The starting design is a helical minibinder of 77 residues, with no reliably predicted way of sitting on its target, an alkylhydroperoxidase AhpD family core domain-containing protein from Pseudomonadota.

Target sequence: MFALLDPATTTGQAGDLLAQTQKQLGRTPNLYRAMANSPAALAGYLAFRDQLQHGVLDVRMRERIALLTAQLNHCDYCVAAHVFRGQKIGMSADDLNDTRHGRSTDPRIHAALTFVAAQLNGRGHAEAAARDALFAQGWSEAEAGEIVAHVALNVLSNYFKQLAEPALDFPVPPDLLP

Starting binder sequence: GLSREERLIYEIHRQAMKVAENHKDQLEDREVWDRIMYHMLEVYENVVEPDTGETSEEELEARIKAEMEAFDERLAQ

Predicted structure:
């Protein structure tokens, strides 16, 4: 049993973080209420997420990393949320389905997804072939580093979702559930 | 077939798609996206979760539409 902190009664750093989230988003996400049991974990997650959205990877690549990571971590809720977001930023149904299977018709993106899967399956010890293929397709070291960082970011949120089993933070229609 | 709850969740999604389309040039901003997504949850909690079956589905759908339209106006500010 893992507590979801109540924003109305939580004080200190955790309370401040939850209140800031409420102001920013119009509500306090259940995932953040779970993370707030450790203010350091929540603060670190938010800072990490915020910095990475201003990095060198475009929004579609970031969403592909998030979607494939959630798929391989078996976080069905996370998969549904990332499919929904992917649809709204213009990813086709075929692109989303390919991404969930670690594939792309674009060889550059395919190499990146293979690298994501290798990172997850090897627990950070991606095969040299996957790394070499990534660079052969023209990904820079900055981009490769951000791919690793985004995998870690999504593992953190996926694991908190599994640890806390919080209520849905997003109402999912049945056709988006795996 | 879909349950009553599932149909109401679909209505929330339908209205959210209209909001997203109205702000399509801002959806790459993660904060804008998050506000839309979490307002869908707000509507679910206010309209769908407390439903006892006494209110008609049509009336609940109208309420969902009204809540999302009000949100759309606030988001445009």

All structures and binding outcomes here are computer predictions, not measurements. Each step compares a variant with the parent sequence, meaning the best design so far.

How is predicted binding affected by E31N together with E45V? Negatively. Both mutations remove a negative charge from the binder's second helix. Neither design can be placed on the target with confidence, so contacts cannot explain the loss, and neither mutation can be singled out. The pair is dropped.

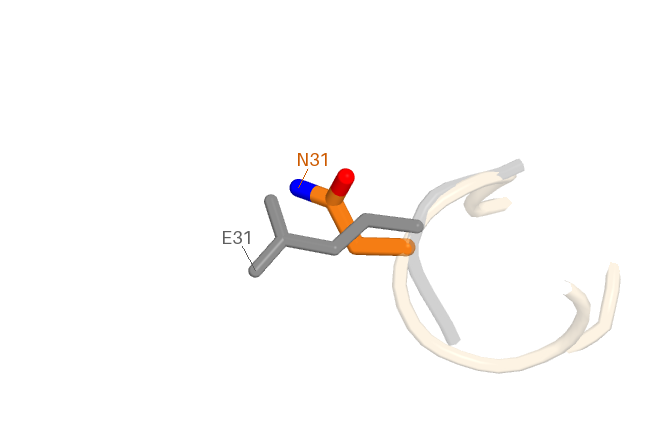
E31N, with the old binder laid onto the new pose, the old side chain gray and the new one orange; target residues, blue in close-ups, are too distant to appear here. Only one of the repeated predictions is pictured each time, with dashes for its possible hydrogen bonds; the text counts only contacts that most of the models share.

How does the E42R variant bind compared with the parent sequence? It is predicted to bind more weakly. The mutation reverses a charge on the second helix, but the binder's placement remains uncertain and offers no explanation. Glu42 stays.

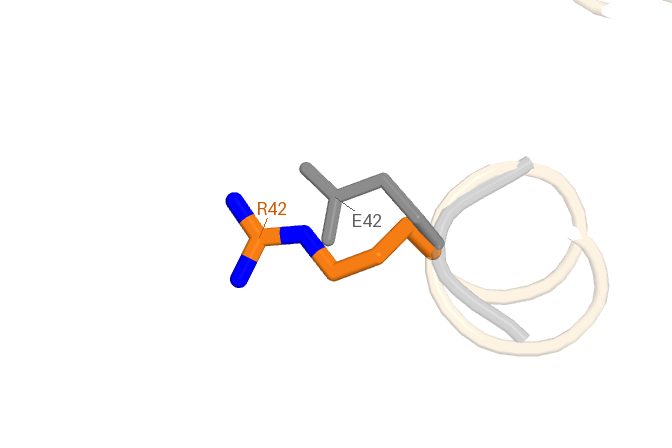
E42R, with the old binder laid onto the new pose and no target residue near enough to draw.

What would you expect if W33M were applied to the binder? Expect stronger binding. The binder now takes a well-defined position, with Met33 on its second helix resting against target Arg85 and Lys88. Slender, flexible methionine may fit along these long side chains better than a bulky tryptophan ring. W33M is carried forward.

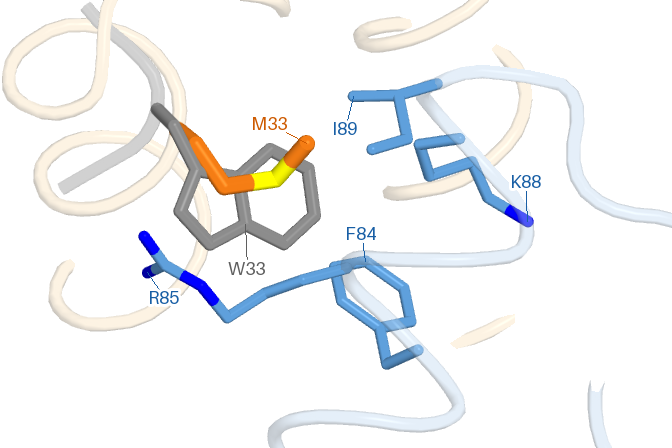
W33M with target Phe84, Arg85, Lys88 and Ile89.

Would you estimate that E28H strengthens, weakens or preserves binding? It roughly preserves it, by this prediction. In the loop between the binder's first two helices, either residue lies against target Val59. His28 adds a backbone hydrogen bond to target Arg62, and binder Arg30 gains one to target Gln53, yet these bring no evident benefit. Glu28 is retained.

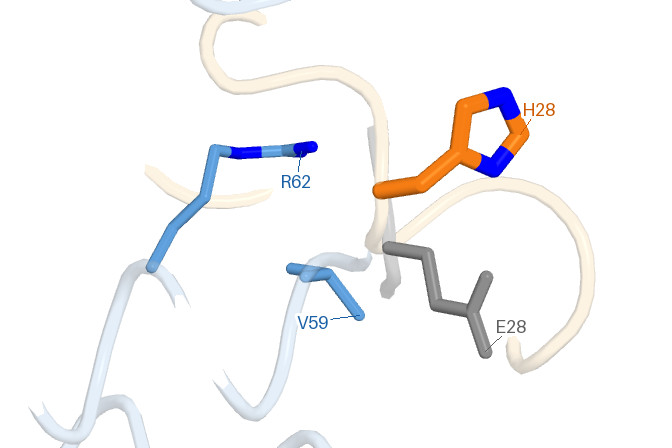
E28H with target Val59 and Arg62.

Would the L27F variant outcompete the parent sequence for the target? No, it is predicted to lose. Binder Leu27, at the end of the first helix, touches target Lys88, and phenylalanine reaches target Ile89 as well. The added contact does not explain the decline, though a rigid ring may be harder to accommodate here. The leucine stays.

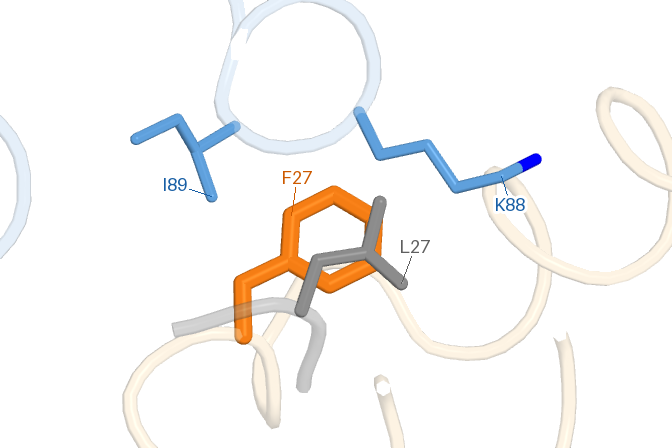
L27F with target Lys88 and Ile89.

If L41Q were the only difference from the parent sequence, would binding remain the same? No, it is predicted to increase. Leu41, on the binder's second helix, contacts target Arg27 and Asp169. Glutamine keeps these neighbours, extends to target Leu168, Phe170 and Pro171, and hydrogen-bonds to the backbone of Leu168 and Phe170. Its amide probably helps by satisfying backbone groups in this target loop, which leucine's side chain cannot do. L41Q joins the parent sequence.

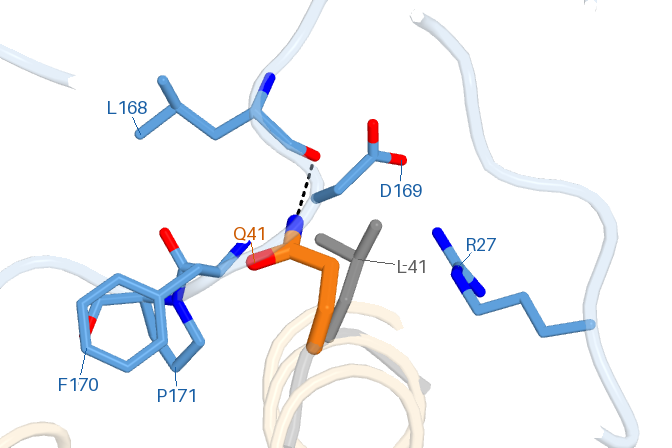
L41Q with target Arg27, Leu168, Asp169, Phe170 and Pro171.

How do E6D and R30D together affect predicted binding? Positively. Binder position 6, on the first helix, touches target Pro174 before and after. On the second helix, Arg30 holds a positive charge near target Arg49 and Arg85, whereas Asp30 forms a salt bridge with Arg85 and a backbone hydrogen bond to target Gln53. Binder Asp34 also gains a salt bridge with Arg49. Turning repulsion into attraction is a plausible explanation, although this step does not separate the two mutations. Both are kept.

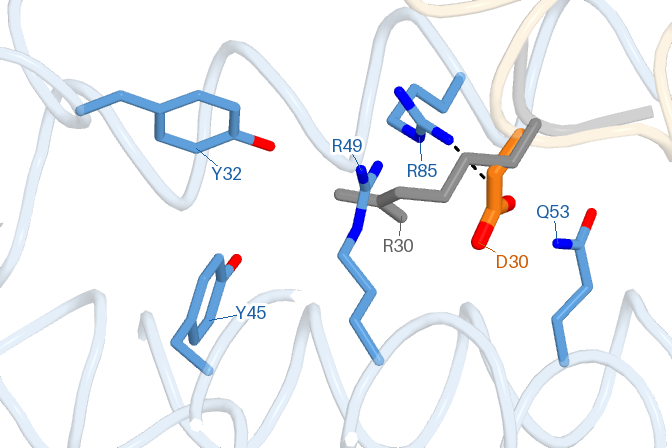
R30D with nearby target residues, including Arg49, Gln53 and Arg85.

How does the E45K variant compare with the parent sequence? It is predicted to bind far more weakly. Glu45, on the binder's second helix, forms a salt bridge with target Arg27. Lysine puts a positive charge beside that arginine instead, and binder Gln41 loses its hydrogen bond to the backbone of target Phe170. Repulsion in place of attraction probably accounts for much of the loss. Glu45 remains.

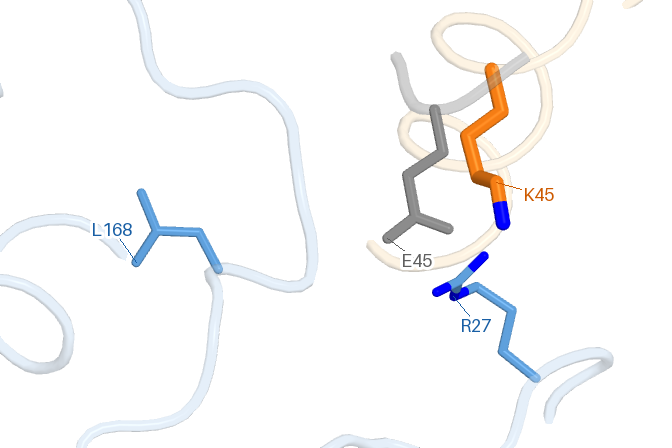
E45K with target Arg27 and Leu168.

What would you expect from introducing M33E? Expect much weaker binding. Binder Glu33 makes a salt bridge with target Arg85 but gives up methionine's packing against Arg85 and Lys88, and the binder shifts. Its Tyr10 leaves target Pro174 and Asp175 for Leu176, while its Ala16 and Ala20 replace His13 against target Phe84. Position 33 seems to need flexible nonpolar packing more than a complementary charge. Met33 is retained.

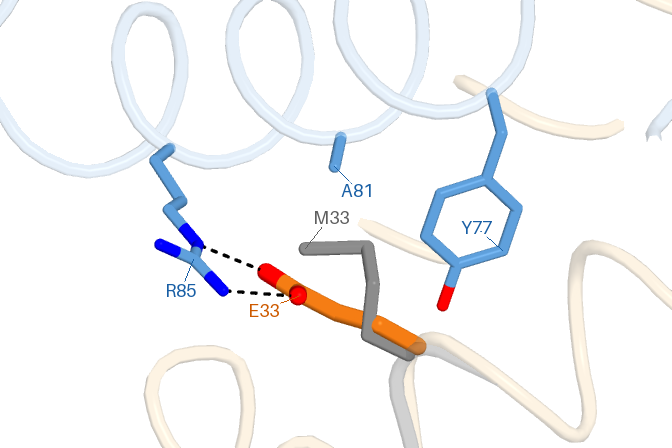
M33E, with the old binder laid onto the new pose, beside target Tyr77, Ala81 and Arg85.

What is your best estimate of the effect of D34L? It weakens binding, by this prediction. Asp34, on the binder's second helix, forms salt bridges with target Arg49 and Arg85. Leucine trades them for contact with target Leu25, and binder Asp30 no longer rests against Arg49. The hydrophobic contact apparently cannot repay the lost charge pairing, so Asp34 stays.

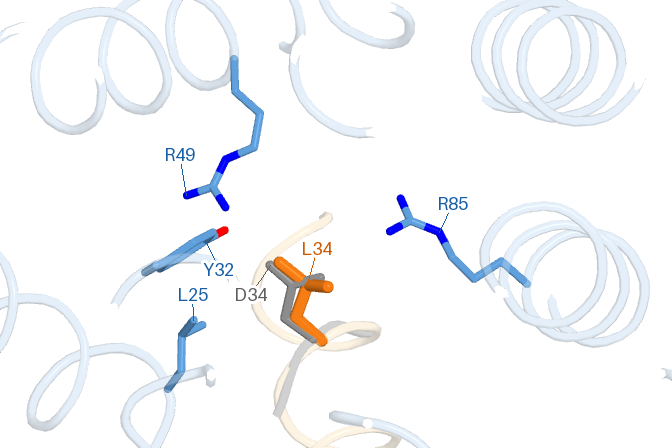
D34L with target Leu25, Tyr32, Arg49 and Arg85.

Would the R35F variant outcompete the parent sequence? No, it is predicted to lose by a wide margin. Arg35, on the binder's second helix, lies against target Leu25. Phenylalanine might seem a natural partner for leucine, but the variant cannot be placed reliably on the target, leaving no new contacts to explain the result. Arg35 is kept.

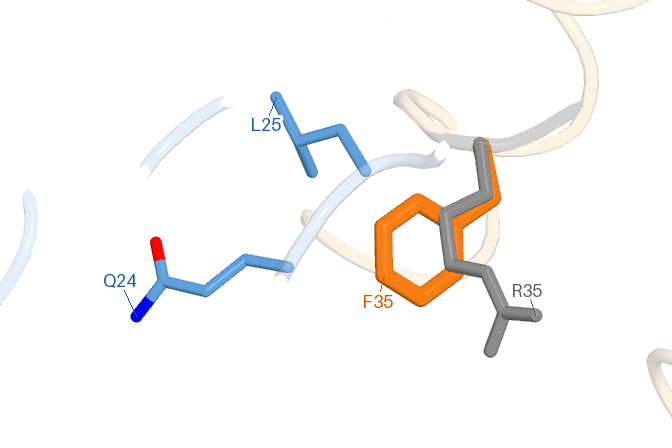
R35F, with the variant laid onto the earlier design's pose, beside target Gln24 and Leu25.

With M17D as the only difference, would binding remain the same? No, it is expected to increase. Met17, on the binder's first helix, only grazes target Lys88, while aspartate forms a salt bridge with it. The gain probably comes from adding a charge pair where there is little packing to lose. Binder Tyr10 also gains a hydrogen bond to the backbone of target Asp175. M17D is carried forward.

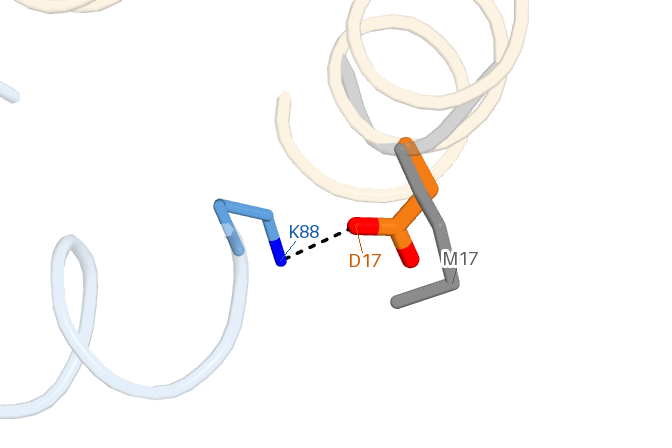
M17D with target Lys88.

How is predicted binding affected by I12F? Negatively. Either residue at this site on the binder's first helix touches target Pro171. With phenylalanine, however, binder Gln41 loses contact with that proline, and binder Tyr10 and Gln41 lose their hydrogen bonds to the backbone of target Asp175 and Leu168, respectively. The ring may crowd this loop, outweighing new contacts from binder Asp30 to target Arg49 and binder Asp34 to target Leu25. Ile12 stays.

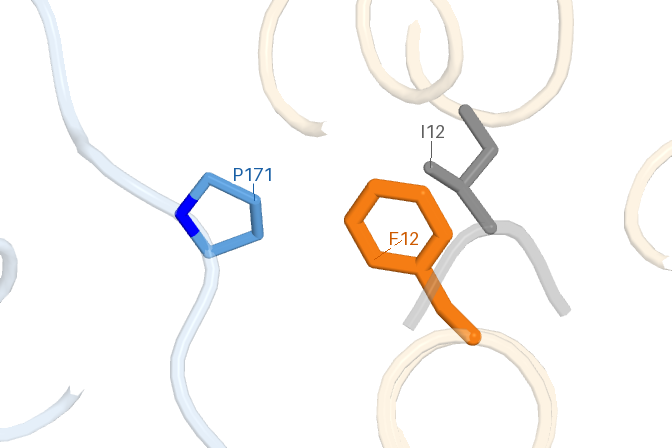
I12F with target Pro171.

How does the E42Q variant bind relative to the parent sequence? It is predicted to bind about as well. Binder Glu42 lies against target Arg27 and forms a salt bridge with it, while glutamine offers a hydrogen bond instead. A neutral polar partner seems sufficient, and the earlier loss with E42R would fit repulsion from the same arginine. The parent sequence keeps Glu42.

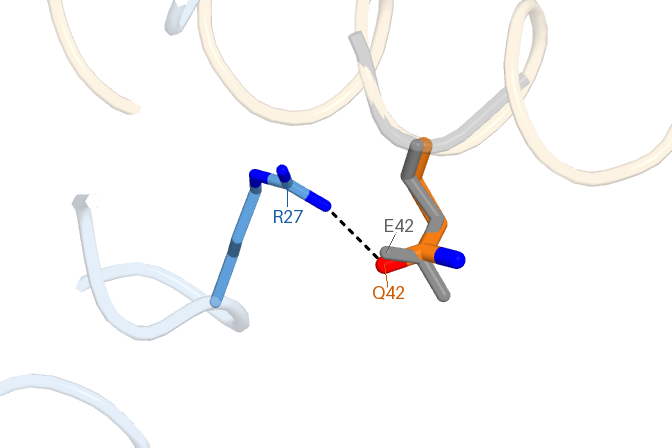
E42Q with target Arg27.

What would you expect if the binder carried I9W? Expect weaker binding. Ile9, on the first helix, sits against target Pro171 and Pro173. Tryptophan adds contact with target Val172 and a hydrogen bond to the Pro171 backbone, but binder Tyr10 loses its packing against target Pro173 and Asp175 and its bond to the Asp175 backbone. The large ring seems to cost its neighbour more than it contributes. Ile9 remains.

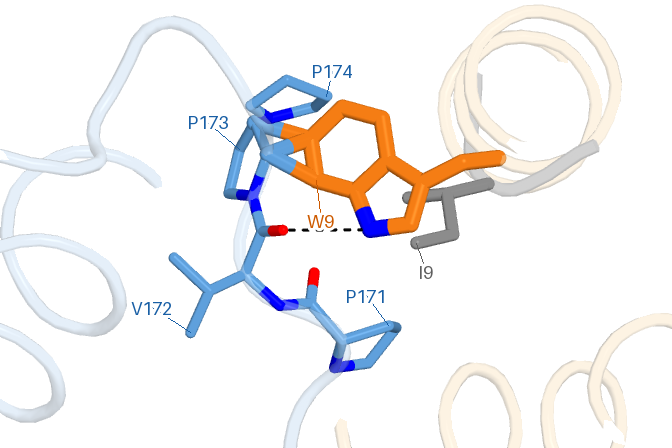
I9W with target Pro171, Val172, Pro173 and Pro174.

Would you estimate that D6L with Y38R strengthens, weakens or preserves binding? The pair roughly preserves it, as computed. Binder Leu6 still touches target Pro174. On the second helix, Arg38 keeps tyrosine's contacts with target Leu25, Arg27, Pro29 and Asp169 and adds a hydrogen bond to the Asp169 backbone. Binder Asp34 gains contact with target Leu25, while binder Tyr10 loses its bond to the backbone of target Asp175. Gains and losses may cancel, and neither mutation is adopted.

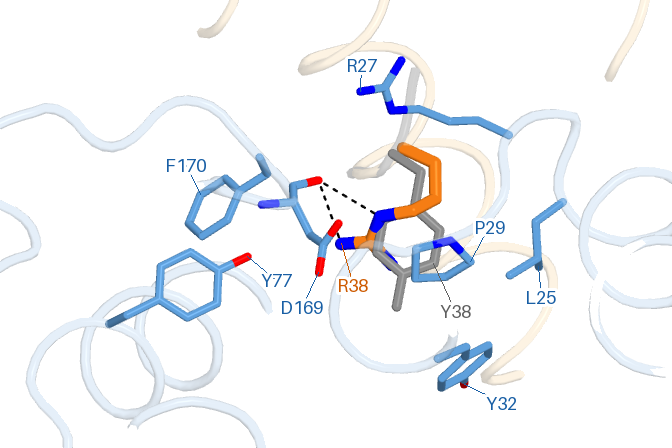
Y38R with surrounding target residues, including Leu25, Arg27, Pro29 and Asp169.

Would the E31L variant outcompete the parent sequence? Plausibly not; they are predicted to be evenly matched. Glu31, on the binder's second helix, only brushes target Gln24 and Leu25, and leucine scarcely reaches Leu25. Binder Glu28 gains a backbone hydrogen bond to target Arg62 and binder Asp30 a salt bridge with target Arg49, while binder Gln41 lets go of target Leu168. Position 31 appears peripheral, and Glu31 stays.

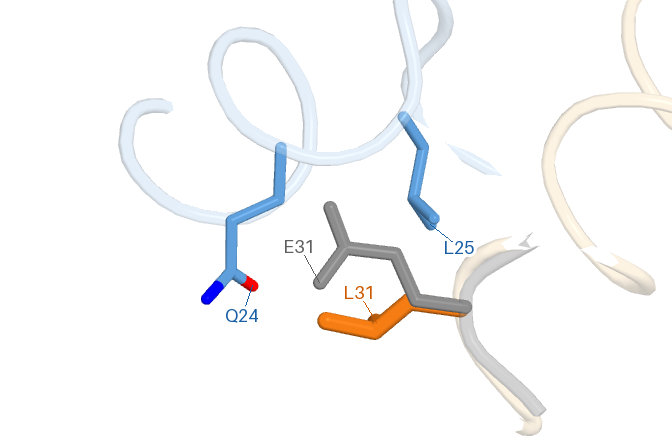
E31L with target Gln24 and Leu25.

If D6L were the only difference from the parent sequence, would binding remain the same? Yes, it is predicted to stay about the same. Both side chains touch target Pro174, suggesting that charge matters little here. Binder Tyr10 loses contact with that proline, and binder Tyr10 and Gln41 lose hydrogen bonds to the backbone of target Asp175 and Leu168, without evident cost. Asp6 is retained.

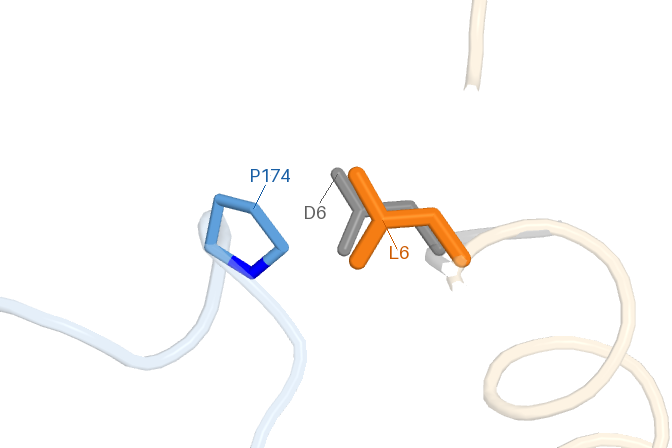
D6L with target Pro174.

The best design overall carries E6D, M17D, R30D, W33M and L41Q. It has a confidently modelled interface and is predicted to bind far better than the starting design.

Final binder sequence: GLSREDRLIYEIHRQADKVAENHKDQLEDDEVMDRIMYHMQEVYENVVEPDTGETSEEELEARIKAEMEAFDERLAQ

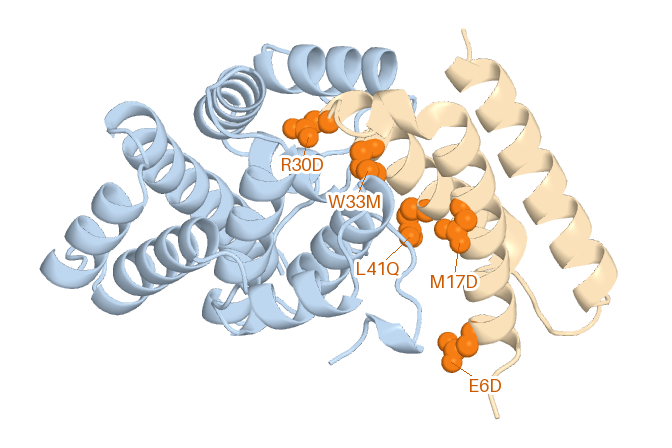
The final complex, with the target pale blue, the binder pale orange and the side chains that differ from the start as orange spheres.

Against this target, the predictions favor two binder helices that present acidic side chains to its positive charges: binder Asp17 to target Lys88, Asp30 to Arg85, Asp34 to Arg49 and Arg85, and Glu45 to Arg27. Binder position 42 accepts glutamate or glutamine. Position 33 favors flexible, nonpolar methionine despite its charged neighbours, and nearby binder Met37 and Met40, which are not varied, cover target Phe84 and Phe170.

Along the target loop from Leu168 to Asp175, the predictions favor glutamine at binder position 41 to bond with the backbone, and isoleucines at 9 and 12 against the prolines, with binder Tyr10 and His13 adding packing and hydrogen bonds. Binder positions 6 and 31 tolerate leucine, and 38 accepts arginine, at least alongside D6L. The changes to avoid in the binder are positive charge at 42, 45 and probably 30, glutamate at 33, leucine in place of Asp34, and bulky aromatic rings at 9, 12, 27, 33 and 35.